# Nanobody substitutions against a Bacteroidota Crp/Fnr family regulator

The target is a Crp/Fnr family transcriptional regulator from Bacteroidota, possibly a single domain of it.

Target sequence: MNTSEFLKQMNSYYPLSEETISAIMAICSEEHYQKNELLLESGSMARYYYFIQSGLIGYYTTDEEGSSIYKIFFEEHSFVASTSAIIKNEPSDFNIIALEDCSVIKYPVKAFRELLEKYHDLALFHIRYLEKTGW

Starting nanobody, numbered sequentially along the chain: EVQLVESGGGLVQAGGSLRLSCAASGFTVRYYNMYWYRQAPGKEREWVAAITSSGRTHYADSVKGRFTISRDNSKNTVYLQMNSLKPEDTAVYYCNVRSRDGGDDYKPYWGQGTQVTVSS

Backbone model:
Amino acid sequence: MNTSEFLKQMNSYYPLSEETISAIMAICSEEHYQKNELLLESGSMARYYYFIQSGLIGYYTTDEEGSSIYKIFFEEHSFVASTSAIIKNEPSDFNIIALEDCSVIKYPVKAFRELLEKYHDLALFHIRYLEKTGW
Amino acid sequence: EVQLVESGGGLVQAGGSLRLSCAASGFTVRYYNMYWYRQAPGKEREWVAAITSSGRTHYADSVKGRFTISRDNSKNTVYLQMNSLKPEDTAVYYCNVRSRDGGDDYKPYWGQGTQVTVSS
């Protein structure tokens, strides 16, 4: 599993120690999704965070007629998740889909939260990630 | 202030072509994903096309092969070339950009729209 871009992006939010990096890598796995596969279906609990190594991922909802209403697209080296569903502990109100064949790094919400309680630098990374604005 | 101004709409016969423009100000289009949406009377606004900051393009199934999104970074402008138009393409077309506002919230910025009417 090539993790160099994942760690580069994590460090861009807040510098992580070697100990923290080792802990994060222990809960990560590499996953592949084919074009049009869902990473998360609307109405499901969100149990994972994702980092895009390659491909394109989108968030969308579906209207009553079955048409997709896309909210946003994410390119390589972006973190994606239904963060609102994770924070609220509620089902996601949108889908996460692979718009191309994708390779991602995937890590469980529960395990990640346990690490946030142990590693202060990781907690600061997570705060900065949640606070980032686009302008 | 972020502003998006669409132009280029009009009345066209089925099979015809139109090119829409979206002039942007208050941000640099090169660094953002840019989108076209449309809204037909009585329907919800639907996504049509996207161009990512890296220049990748994506299209709704209903327009693939007929529509092309592009941009001119020197003019800070996004385009939608619409070929082989059908009456079902009749809608107000909106340019869109989104900025992350925290968590999963992405604040949308919309233009005022440009009407496209395709007669049979």

All structures and effects described here come from computational prediction, and none has been confirmed by experiment.

## CDR3 and the target's C-terminal end

Step 1 makes two CDR3 substitutions, G102Y/Y109G. Binder G102 has no lasting contact, while Y109 rests against target W135. The result is a large predicted loss, and the variant has no reliable pose. Removing a ring beside the tryptophan or crowding the loop at 102 could each be responsible.

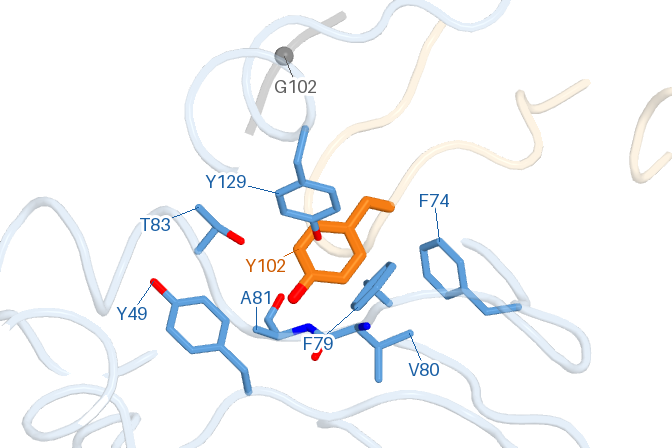
G102Y near target F74, F79 and Y129, with the old side chain in gray, the new one in orange and target residues in blue. Each close-up shows one of several predicted models, with close polar atoms joined by dashes; the description keeps to bonds found in a majority of the models.

Step 2 returns to the starting design with S99N/Y109W. Both original residues lie against target W135, and S99 also hydrogen-bonds to it and to the G134 backbone. Computed binding goes up, making this the working design. The pose shifts: N99 bonds to the target K132 backbone, W109 has no stable partner, and binder V2, F27 and Y32 leave W135. Binder R100 gains a hydrogen bond to the target H77 backbone, and D101 bonds to target Q9 and Y13. These polar contacts may outweigh the lost packing, though neither substitution can be credited alone.

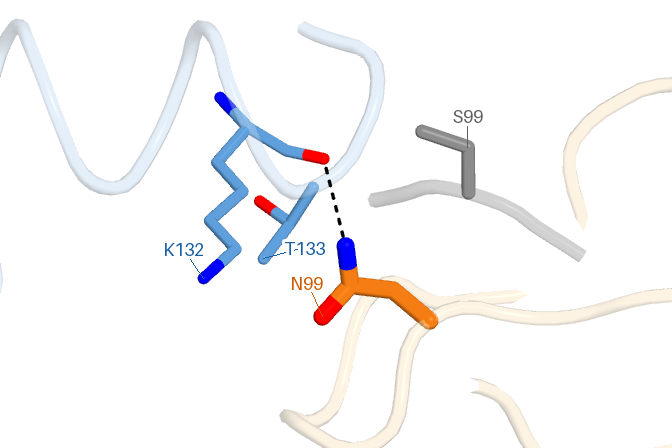
S99N beside target K132 and T133.

## The middle of CDR3

Step 3 tries G103Y/D104G/Y106F. Binder G103 and Y106 only graze the target, but D104 sits against target Y59, S82, T83, S84 and F94, hydrogen-bonding to T83 and S84. The combination is predicted to weaken binding sharply, and no dependable pose emerges. The aspartate's polar contacts may be missed, but the other changes could matter as much.

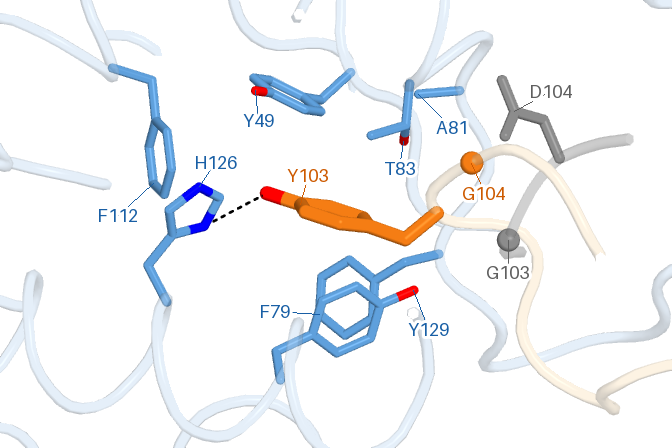
D104G and G103Y near target A81, T83 and Y129.

Step 4 combines R100W/G103R/D104G. Binder R100 hydrogen-bonds to the target H77 backbone and, through its own backbone, to S78; G103 and D104 sit as before. Computed binding falls steeply, again without a trustworthy pose. Replacing two hydrogen-bonding residues while adding bulk at 103 may reshape the loop too much.

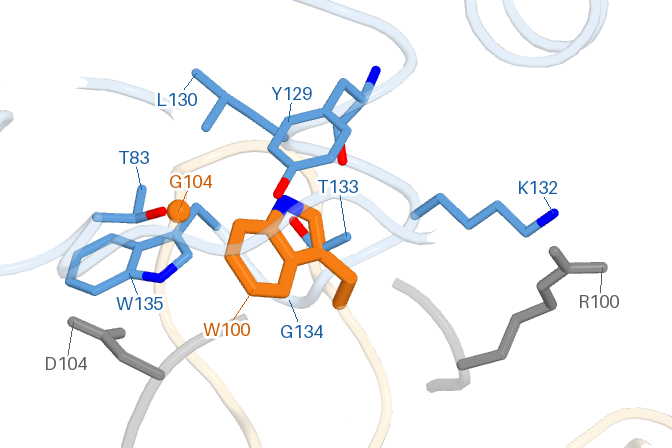
D104G and R100W with target T83, Y129, K132 and W135.

Step 5 is D101L alone. The aspartate hydrogen-bonds to target Q9, Y13 and the F79 backbone, and lies against the Y13 and F79 rings. Leucine brings a large predicted loss and leaves the pose unresolved. Despite the aromatic neighbors, this site probably favors a polar side chain, since leucine cannot replace those bonds.

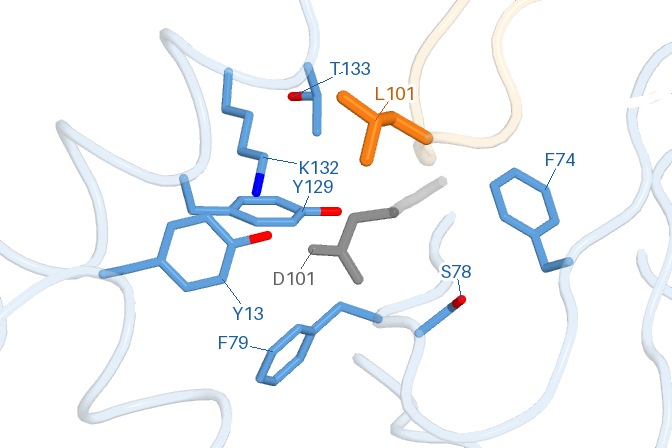
D101L among target Y13, S78 and F79.

## The base of CDR3 and the strand around target I72

Step 6 makes the conservative substitution R98K, where the binder's arginine leans on target I72. The variant is predicted to bind more weakly and is set aside. Lysine still reaches I72, but hydrogen bonds disappear from binder N33 to the target F73 backbone and from the binder S54 backbone to target E75. The cost therefore seems indirect, arising from how the neighboring loops sit.

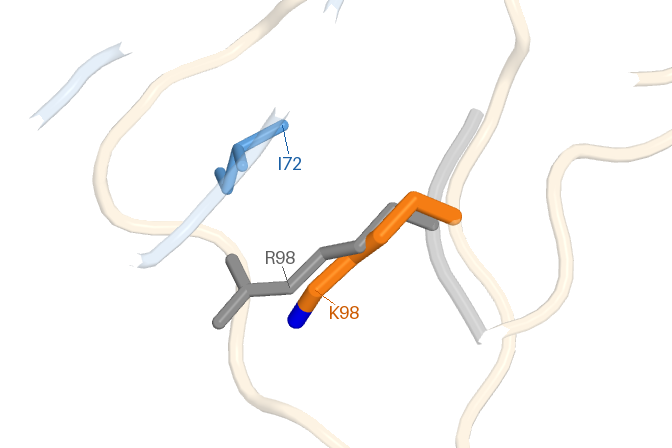
R98K next to target I72.

Step 7 places the same substitution in a group, R98K/Y106F/P108S. Binder R98 contacts target I72, Y106 just brushes T133, and P108 has no regular partner. This is a predicted gain, and all three enter the working design. K98 adds a hydrogen bond to the target K71 backbone, F106 nestles against target Y70 and I72, and S108 stays free. In the framework, binder K43 forms a salt bridge with target E65 and E46 bonds to target S67, while D101 releases target Q9 and Y13. Because lysine alone is unfavorable, the benefit depends on its companions, plausibly through phenylalanine fitting this hydrophobic patch.

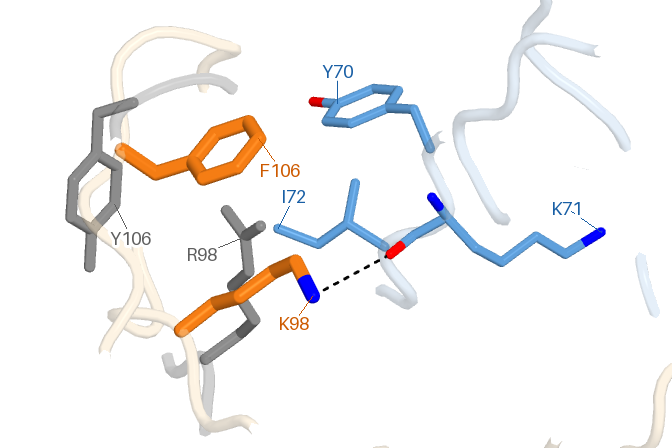
Y106F and R98K along target Y70, K71 and I72.

## The CDR3 tip and the acidic patch facing CDR2

Step 8 tests Y31S/G103Y/D104G. Binder Y31, in CDR1, makes no consistent contact, G103 skims the target, and D104 retains its bonds to target T83 and S84. Computed binding is essentially unchanged, so the working design stays. In a shifted pose, Y103 packs against target L130 and forms a backbone hydrogen bond with it, G104 hardly reaches T83 and S84, and S31 remains unengaged. New contacts apparently balance lost ones, showing that D104 is dispensable in at least one setting.

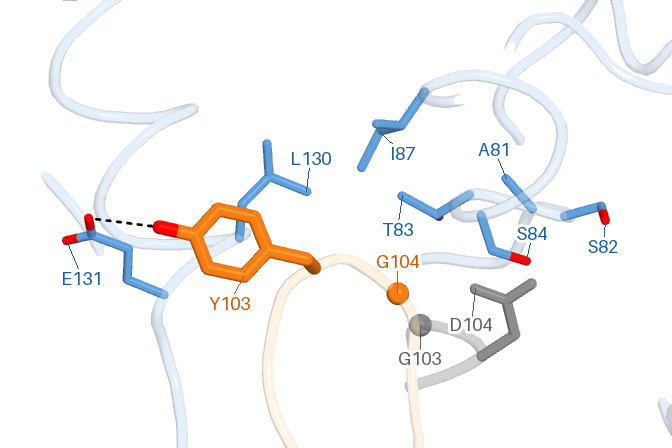
D104G and G103Y near target T83, S84 and L130.

Step 9 pairs R56T/G103Q. Binder R56, in CDR2, forms salt bridges with target E75, E76 and E100 and lies against L56, whereas G103 makes only glancing contact. The pair is predicted to diminish binding greatly, with no credible pose. A short, neutral threonine seems poorly suited to clustered glutamates, although glutamine at 103 may share the blame.

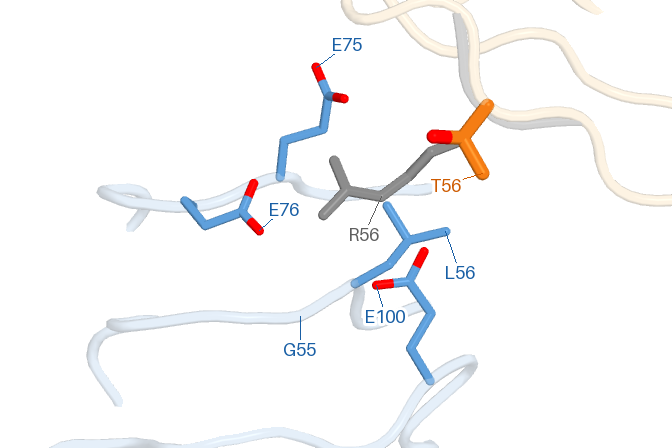
R56T facing target L56, E75, E76 and E100.

Step 10 isolates G103Y, replacing a glycine that lightly touches target Y59, F74, T83 and Y129. Computed binding goes down substantially. The pose moves, and the tyrosine settles on target T83, S84 and I87. Binder K43 loses its salt bridge, and binder E44 approaches the like-charged target D63. The ring may compete with D104 for space, which would fit its being tolerated alongside D104G in step 8. Step 3 shows, however, that removing the aspartate is not always enough.

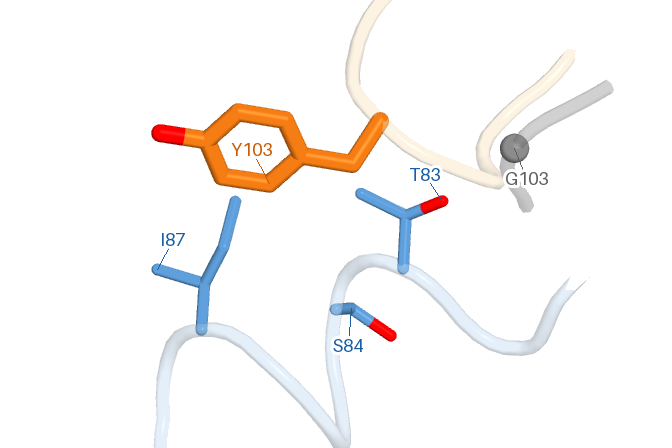
G103Y beside target T83, S84 and I87.

Step 11 introduces D101S. The binder's aspartate, without its earlier hydrogen bonds since step 7, now simply rests on target K132. Serine is predicted to boost binding and joins the working design. It makes only faint contact with target K132 and T133, but binder R100 now packs against K132, and backbone hydrogen bonds link binder R100 to target G134 and binder G103 to target L130. Despite some lost packing at binder D104 and F106, a small polar residue seems to let the loop settle closer. Leucine was tried with different contacts in place, so the two are not directly comparable.

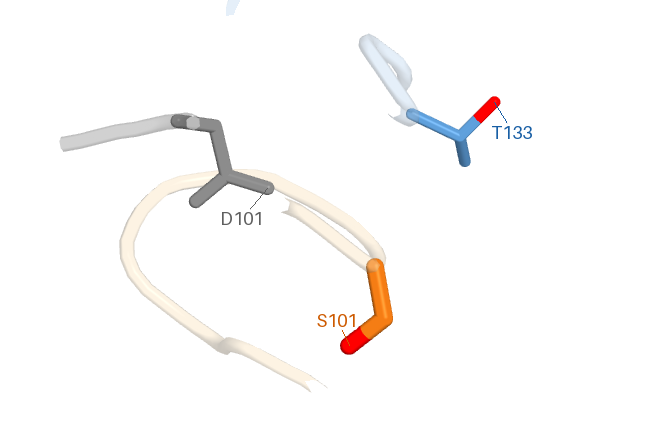
D101S near target T133.

Step 12 applies R56L/N99G/G102T. Binder R56 bridges the target's glutamates, N99 lies against target G134 and W135, and G102 grazes L130, K132 and T133. A large predicted loss follows, and the complex cannot be placed with confidence. As in step 9, the missing positive charge is a likely contributor, but the CDR3 changes prevent a firm assignment.

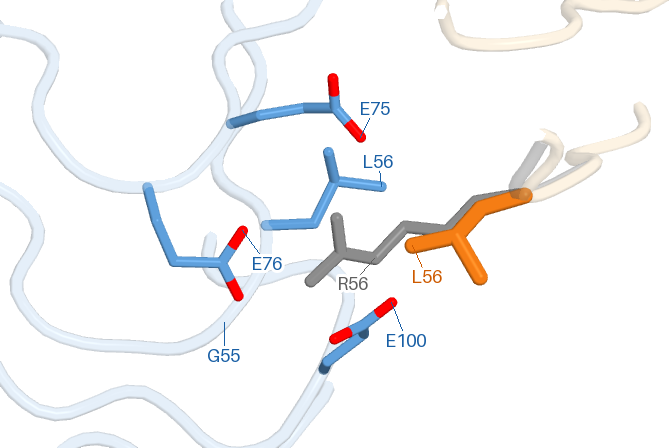
R56L opposite target L56, E75, E76 and E100.

## CDR1 and the surfaces around target F73 and W135

Step 13 makes Y32N/Y35F/A50R. Binder Y32 contacts target W135, Y35 covers I72 and F73 while hydrogen-bonding to the F73 backbone, and A50 sits against the F73 ring. These substitutions are predicted to weaken binding severely, and no convincing pose is found. Each has a plausible cost: asparagine removes a ring, phenylalanine removes the bonding hydroxyl, and arginine puts a long, charged chain into a snug hydrophobic site.

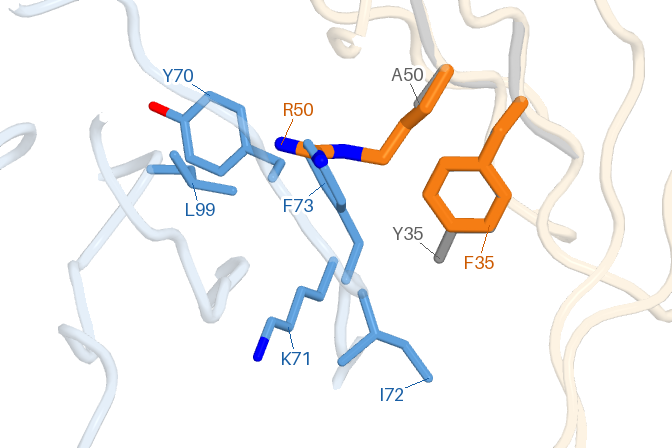
Y35F and A50R around target I72, F73 and L99.

Step 14 changes only the binder tyrosine that rests on target W135, with Y32V. The variant is predicted to bind much more weakly. Valine still touches W135, but binder R100 leaves target K132, and backbone-mediated bonds vanish from binder G103 to target L130 and from S54 to target E75. The broad ring probably helps hold the target's C-terminal end against CDR3 in a way that a small branched side chain cannot.

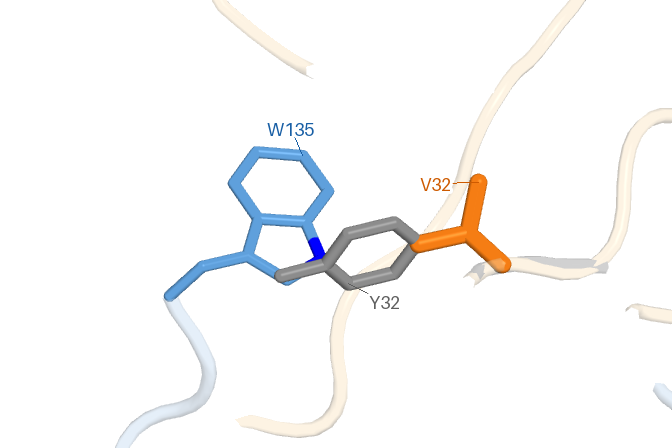
Y32V beside target W135.

Step 15 tries F27V/Y35E/G102E. Binder F27 lies against target W135, Y35 engages I72 and F73, and G102 makes light contact around T133. Computed binding drops markedly. In the altered pose, V27 has no steady partner, E35 touches F73 without the backbone bond, and E102 scarcely reaches T133. Binder V2, Y32 and V97 also lose W135. Stripping aromatic residues from both hydrophobic sites is a likely explanation, though the individual effects are unknown.

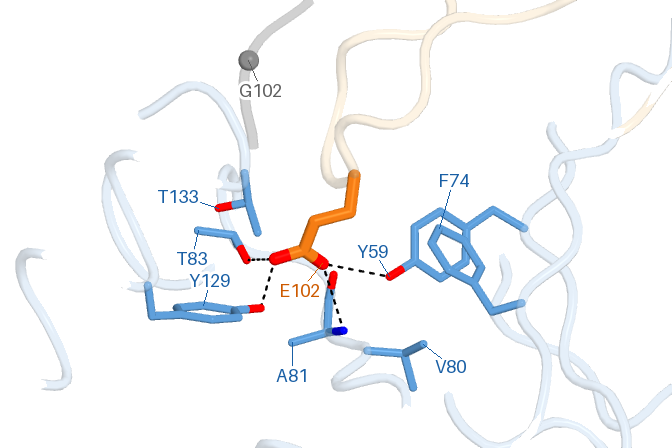
G102E near target F74, Y129 and T133.

Step 16 combines Y32I/S53G/N99H. Binder Y32 and N99 both contact target W135, N99 also touches G134, and S53 hydrogen-bonds to target E75. The outcome is a large predicted loss. Neither I32 nor H99 holds a contact, G53 barely reaches E75, and binder V2, F27 and V97 separate from W135. The tryptophan's pocket appears to come apart, perhaps alongside a looser hold on the glutamate.

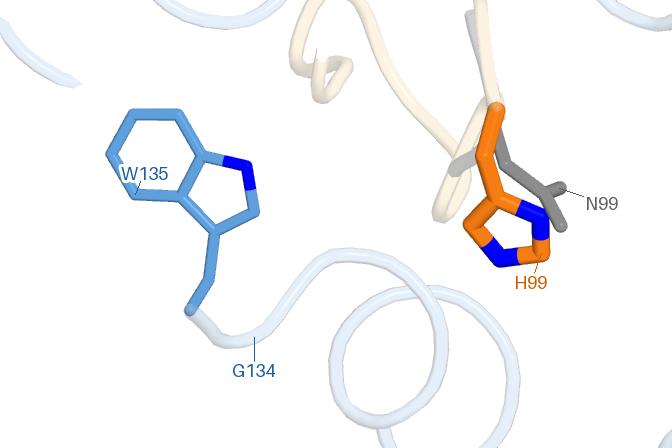
N99H near target G134 and W135.

## What this target wants from a binder

The best design is that of step 11, carrying R98K/S99N/D101S/Y106F/P108S/Y109W. It has a confident modelled interface and is predicted to bind much more tightly than the starting nanobody.

Final sequence: EVQLVESGGGLVQAGGSLRLSCAASGFTVRYYNMYWYRQAPGKEREWVAAITSSGRTHYADSVKGRFTISRDNSKNTVYLQMNSLKPEDTAVYYCNVKNRSGGDDFKSWWGQGTQVTVSS

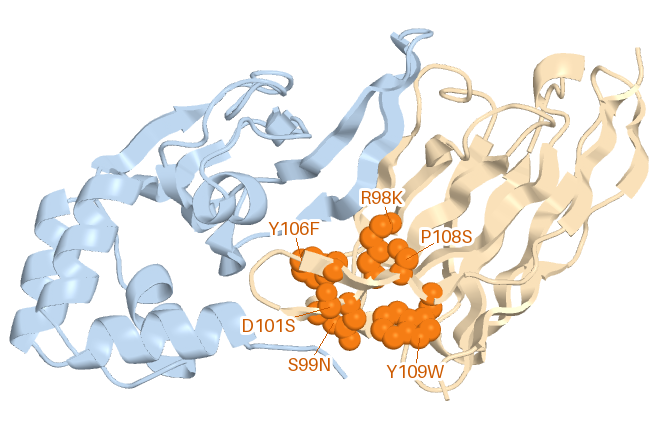
The whole final complex, with the target in pale blue, the binder in pale orange and side chains that differ from the start as orange spheres.

The predictions favor a largely aromatic pocket for target W135. In the final model, binder V2, F27 and Y32 are back against it, together with V97, N99 and W109. The clearest evidence is for keeping tyrosine at 32.

Along target K71 to F74, they favor hydrophobic packing combined with hydrogen bonds to the strand's backbone. Binder N33, Y35 and K98 supply the bonds, while Y35, W47, a small A50, H58 and F106 cover the side chains. K98 is favored only in company with F106 and S108.

The acidic patch of target E75, E76 and E100 appears to suit a positive charge at binder 56, supported by hydroxyl groups at 52 to 54, although none of these was changed alone.

At the CDR3 tip, the predictions favor serine at 101 and glycines at 102 and 103, with D104 bonding to target T83 and backbone hydrogen bonds reaching target L130 and G134. They generally disfavor added bulk in this loop, loss of the aromatic residues facing target F73 and W135, and removal of the charge at binder 56.